Substitutions in a helical minibinder against a bacterial YhcG N-terminal domain-containing protein

How can a small protein cover a surface that is both oily and charged? This site on a bacterial YhcG N-terminal domain-containing protein is mostly helical, and it sets leucines, valines and aromatic rings among glutamates and arginines. A binder has to bury the nonpolar groups while leaving the charges with water or a suitable partner. All structures and outcomes here are model predictions, and none comes from an experiment.

Target sequence: MSPTNPVSIQYASLLADIKQRIRHSQTKAWLSVNAELIRLYWEIGALIDARQRQEGWGTGVIPRLARDLHNELPEEKGFSERNIKRMLAFYRAYPTLEFVPLTVAQTEPSAEPSGKVPQPAALFTTGLIQALPWGHHALLMEKVKETDARQWYMRAAVEHGWSRSVLLMQIQSAAHVRQGQATSNALEQGTRRDTHLAGFGDAALGATGQSV

Starting binder, 69 residues: DELEIIEAIIKALEKQIKTLKKIRAEASKSGNPDLAEMIDKIIKKLEAILKFFKAQRRAEKREEEEEEQ

Predicted starting complex, target first:
Amino acid sequence: MSPTNPVSIQYASLLADIKQRIRHSQTKAWLSVNAELIRLYWEIGALIDARQRQEGWGTGVIPRLARDLHNELPEEKGFSERNIKRMLAFYRAYPTLEFVPLTVAQTEPSAEPSGKVPQPAALFTTGLIQALPWGHHALLMEKVKETDARQWYMRAAVEHGWSRSVLLMQIQSAAHVRQGQATSNALEQGTRRDTHLAGFGDAALGATGQSV
Amino acid sequence: DELEIIEAIIKALEKQIKTLKKIRAEASKSGNPDLAEMIDKIIKKLEAILKFFKAQRRAEKREEEEEEQ
């Protein structure tokens, strides 16, 4: 007589479990793609830094190659001169970065320090750096110069799933001084959405746009 | 040396593309075609950039050979 109550409850529970397993797999895969693109940009920044120290500031090889690439492939913004300068700044901000296999657990504040990094916060920051899209890093390097504040925003952005737009708004309102109470309300509105995934594709290749 | 920088960029791009191809294959095996398609678009963009740098390497090698004549 009531075939819909027990069957529909069990069916809804099964669907929720399947959807959760799919979302977990997609999140891990997206974080892995992001980490690889962040590594590429870091490595390019390291190459540029080494060349500039070797030859001084006068050489125009990298800017010339970037302009020629832009002329040949105008839709590829990942290697624009502006984005290459961001790669250099990124490497110089984090020159001892060690890339490790990324898991969701590594973005949690339970990391234990190892003896091979200089400070315990460096390992924690490494996981945060790999988890953030390139557009977030570009914004932080431009707007947040102080190291402790930048680390605070990286942690908050990962914990709360902030889009690039939300991150900018929090920076403009100096959320790190207020200690985050307003961000809890913003998180309640934006959690469980694909905030990390929404900015992922454009930001990962150097585009500065927001995904809609 | 310009050739040295171009070679280093080519090697970094080749390493990145190889790794992304592995992740794409894993996404396809786990039944995630939307992720695999997005990774494929990223790979294609990096391959176009790699082709550009390989052409620059070829041009730079020709220029060095002509200067030695």

The binder lays two helices against the site. Each variant is compared with the template, meaning the best design so far, and all substitutions are in the binder.

What do D1S and L35M do together?

Result: The pair brings a predicted gain and enters the template. At the binder's N-terminus, Asp1 made a backbone hydrogen bond with target Arg51, whereas Ser1 has no lasting contact. In helix 2, Leu35 lay against target Ala29 and Trp30, and the unbranched, more flexible Met35 lies against Gln26 and Ala29. These contacts offer no clear reason for the gain, and neither substitution can be credited alone.

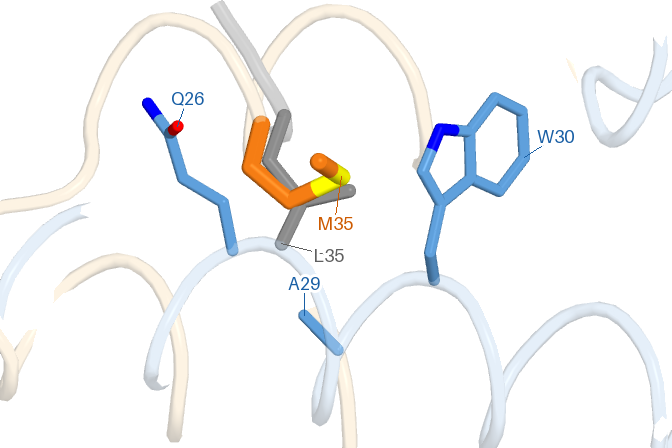
L35M beside target Gln26, Ala29 and Trp30, with the old side chain gray, the new one orange and the target's residues blue. The close-ups each come from a single predicted structure, whose polar contacts are dashed; the description keeps to bonds found in a majority of the models.

How does the binder respond to L20F with F52Y?

Result: The predicted loss is large, and the template stays. Leu20 in helix 1 touched target Val33, while Phe52 in helix 2 rested on target Asp68, Leu69 and Glu72. The variant cannot be placed on the target with confidence, so its contacts are unknown. A ring at position 20 may be too bulky, or the tyrosine hydroxyl may be costly to bury, but the two cannot be separated.

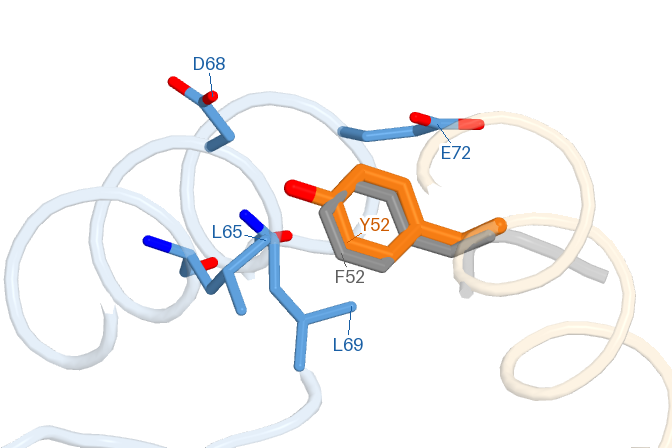
F52Y, laid onto the template's pose, near target Leu65, Asp68, Leu69 and Glu72.

What follows from A48E in helix 2?

Result: It is predicted to be harmless but no real help, and is not kept. Ala48 sat against target Leu73, which Glu48 only grazes, and binder Lys45 loses its contact with target Glu76. Position 48 probably lies at the rim, where a carboxylate can stay in water.

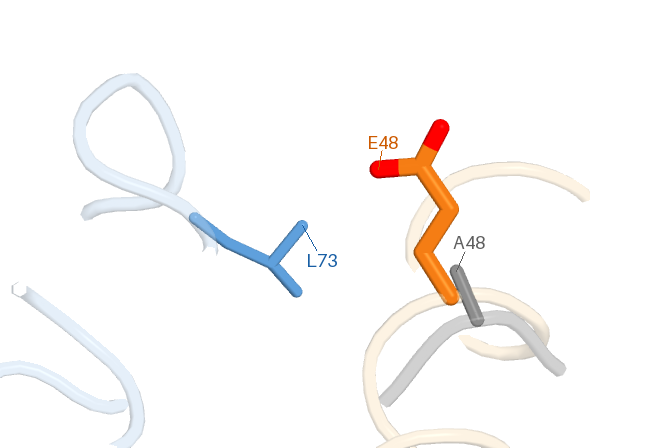
A48E next to target Leu73.

What is the effect of Q56I, farther along that helix?

Result: Binding is predicted to weaken greatly, so Gln56 remains. Glutamine lay against target Leu65, and with isoleucine no reliable arrangement of the complex emerges. A nonpolar residue might seem a natural partner for leucine, but isoleucine branches close to the backbone and may fit poorly where a slender, polar-tipped chain was comfortable.

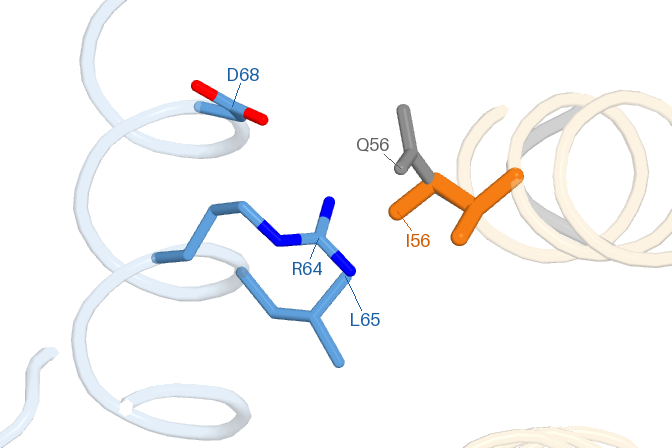
Q56I, laid onto the template's pose, near target Arg64, Leu65 and Asp68.

How does K45R, also in helix 2, compare?

Result: A large predicted gain puts Arg45 in the template. Lys45 merely touched Glu76 in a target loop, whereas arginine forms a salt bridge with it. Both are positive, so the advantage probably comes from arginine's reach and its flat guanidinium group, which pairs well with a carboxylate. Elsewhere, binder Ile42 gains contact with target Leu37, and binder Met35 leaves target Gln26.

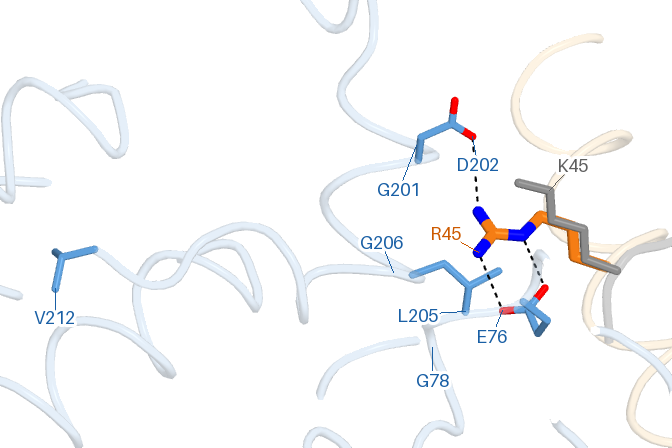
K45R with target Glu76, Gly78, Asp202 and Leu205 among its neighbours.

What happens when I23M accompanies R45L?

Result: Together they are predicted to be very harmful, and both are dropped. Ile23 in helix 1 covered target Ser32 and Val33, and Arg45 paired with target Glu76. The variant has no dependable placement. Leucine cannot make the salt bridge, which makes it a suspect, though this comparison cannot exclude a cost from methionine.

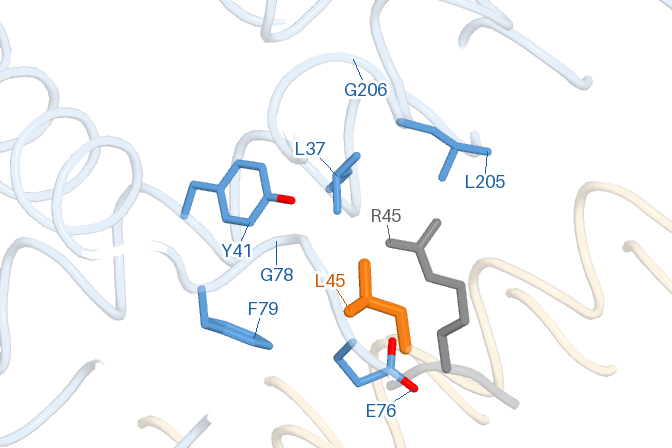
R45L among target Leu37, Tyr41, Glu76, Phe79 and Leu205.

What comes of I6V and L13I, both in helix 1?

Result: The pair is predicted to destabilize the complex and is set aside. Ile6 brushed target Leu65, and the shorter Val6 has no persistent contact. Leu13 sat firmly on target Leu40, which Ile13 scarcely reaches. Binder Gln16 gains a hydrogen bond to the backbone of target Glu36, while binder Asn32 loses one to target Ser25. Thinner nonpolar packing is a plausible cause, with the blame unassigned.

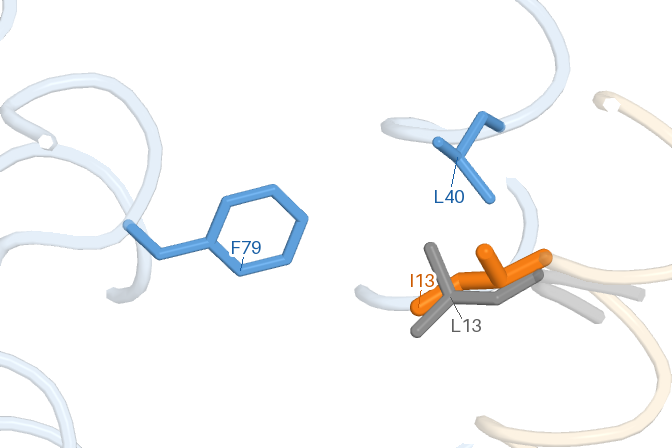
L13I near target Leu40 and Phe79.

What does R45L do by itself?

Result: Again there is a large predicted loss, and Arg45 stays. The binder can no longer be confidently positioned, so R45L is sufficient for such a failure without I23M. Leucine removes both the salt bridge and the positive charge beside target Glu76, and its nonpolar surface apparently cannot compensate.

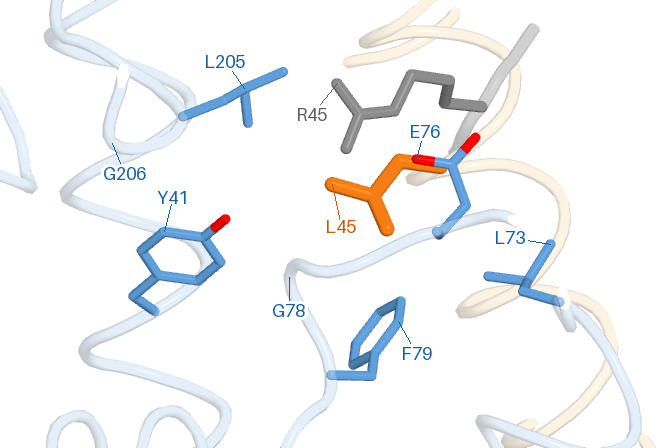
R45L with target Tyr41, Leu73, Glu76, Phe79 and Leu205 around it.

How does A12I in helix 1 fare?

Result: This substitution is predicted to strengthen binding and is carried forward. Ala12 hardly reached target Leu40 and Glu43, while Ile12 presses against Glu43 and Ile44, suggesting that it fills spare room. Nearby contacts shift too. Binder Ile5 trades target Leu47 for Val61 and Ile62, and binder Ile9 takes up Leu47. Binder Leu13 and Gln16 lose their packing with target Leu40 and Glu36, respectively, so the gain may reflect a resettling of the whole helix.

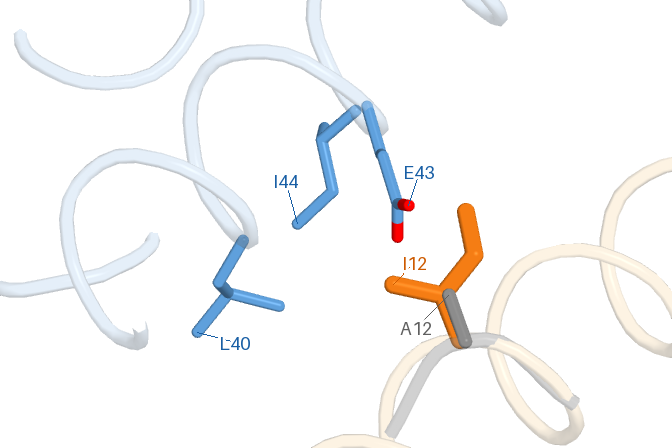
A12I beside target Leu40, Glu43 and Ile44.

With Ile12 in place, what is the outcome of R45L?

Result: It is once more predicted to weaken binding severely, leaving the template unchanged. Here Arg45 bridges to target Glu76, lies against target Leu205 and hydrogen-bonds to that residue's backbone. Leucine can make neither polar interaction, and the variant's placement is again uncertain. The change in helix 1 does not seem to make up for this anchor.

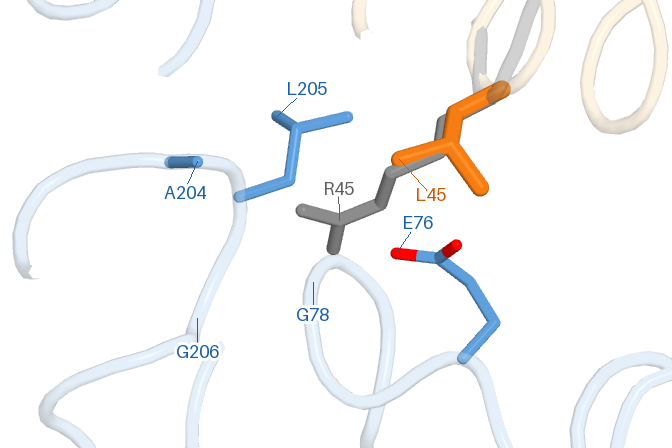
R45L, laid onto the template's pose, near target Glu76, Gly78 and Leu205.

What about E2M, at the start of helix 1?

Result: Predicted binding is essentially unchanged, and Glu2 is retained. Glutamate touched target Val61 and formed a salt bridge with Arg64. Methionine lies across Val61, Arg64 and Leu65, while binder Gln56 loses its contact with that leucine. Added packing appears to offset what is lost, so this salt bridge is replaceable.

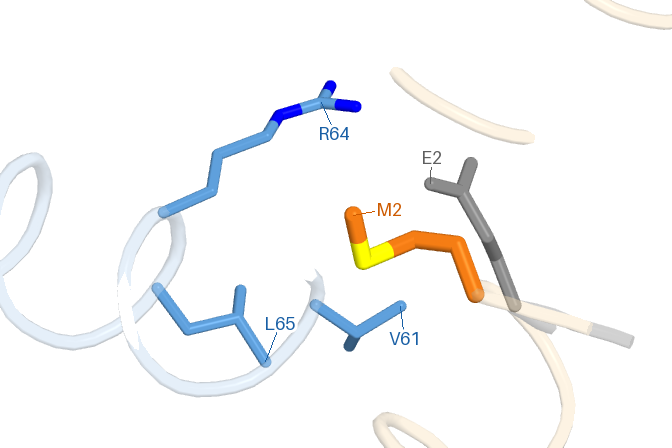
E2M against target Val61, Arg64 and Leu65.

What does I6V contribute alone?

Result: It is predicted to be harmless, with no gain to carry forward. Ile6 only skimmed target Leu65, and Val6, though smaller, now rests against it. This points toward L13I as the cause of the earlier paired loss, although the template has since changed and L13I has not been tested singly.

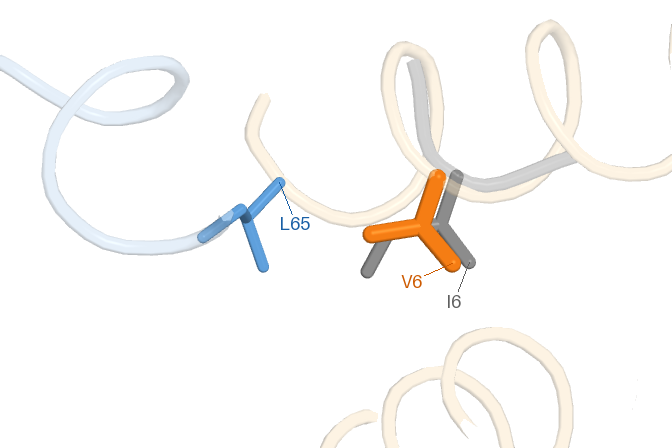
I6V next to target Leu65.

How does M35R affect the start of helix 2?

Result: The substitution is predicted to destabilize the complex strongly, and Met35 stays. Methionine covers target Gln26, Ala29 and Trp30 in this template, but arginine keeps only a glancing contact with Gln26. Leucine and methionine both settle on this largely nonpolar patch, whereas a charged group with no acidic partner probably favors water.

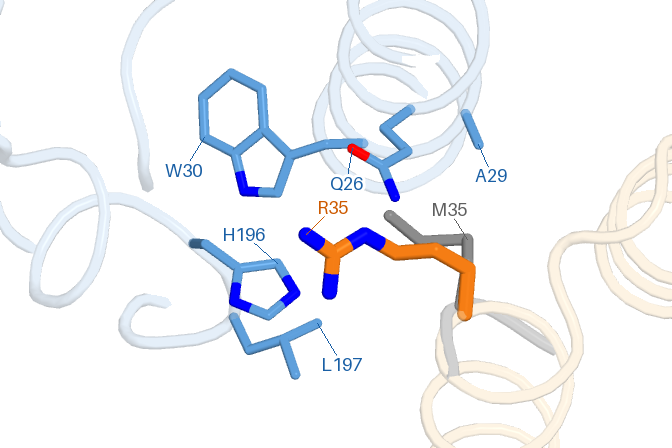
M35R near target Gln26, Ala29, Trp30, His196 and Leu197.

What is the joint effect of E4D and F53H?

Result: A large predicted loss excludes the pair, and the modelled complex is too uncertain to show new contacts. Glu4 in helix 1 formed a salt bridge with target Arg51, which the shorter aspartate may not reach. Phe53 in helix 2 lay against target Leu65 and Phe79, nonpolar surroundings less suited to histidine. Either substitution, or both, could be responsible.

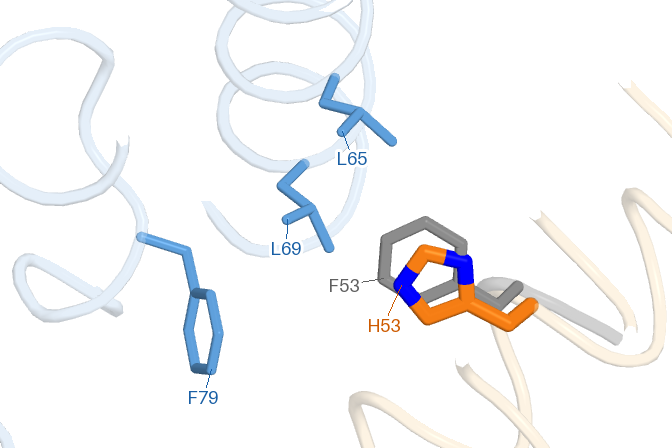
F53H among target Leu65, Leu69 and Phe79.

What does Q16R do in the middle of helix 1?

Result: It is predicted to be helpful and joins the template. Gln16 rested on target Leu40. Arg16 keeps that contact, lies along target Arg39 and forms salt bridges with Glu36 and Glu43. The positive charge of Arg39 is close by, but attraction to the glutamates seems to outweigh the repulsion.

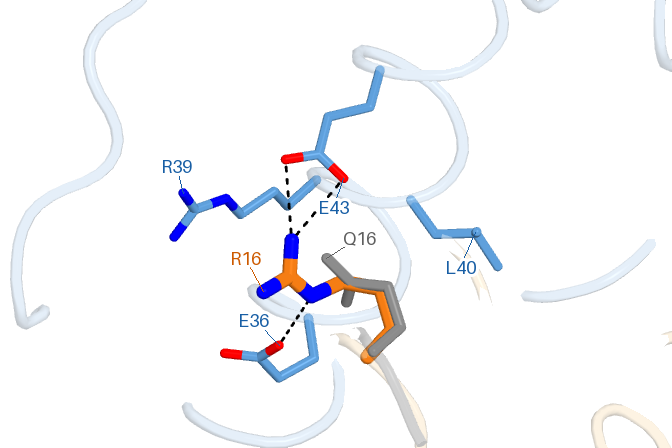
Q16R with target Glu36, Arg39, Leu40 and Glu43.

The best design overall is this last template, which carries D1S, A12I, Q16R, L35M and K45R. It shows a large predicted gain over the start, and its interface is modelled with confidence.

Final binder: SELEIIEAIIKILEKRIKTLKKIRAEASKSGNPDMAEMIDKIIKRLEAILKFFKAQRRAEKREEEEEEQ

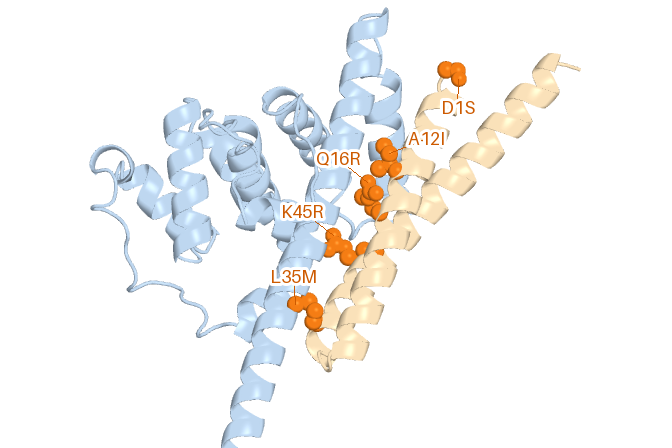
The whole final complex, with the target pale blue, the binder pale orange and the side chains that differ from the start as orange spheres.

What, then, does this target want? The predictions favor arginine where the binder faces clustered or reachable glutamates: at position 45, against target Glu76 and Leu205, and at position 16, between target Glu36 and Glu43. They also favor isoleucine over alanine at position 12, against target Ile44, and a nonpolar side chain such as methionine at position 35, over target Ala29 and Trp30. Binder Ile5, Ile9, Leu13, Leu20, Ile23, Met38, Ile42, Ile49, Phe52 and Phe53 supply much of the remaining packing, though their separate contributions are unresolved. Positions 2, 6 and 48 tolerate the alternatives tried.

The predictions argue against leucine at 45, arginine at 35 and isoleucine in place of Gln56. They also disfavor the pairs L20F with F52Y and E4D with F53H and, less certainly, L13I. Overall, they favor nonpolar side chains shaped to the available space, with positive charge placed where a target carboxylate can meet it.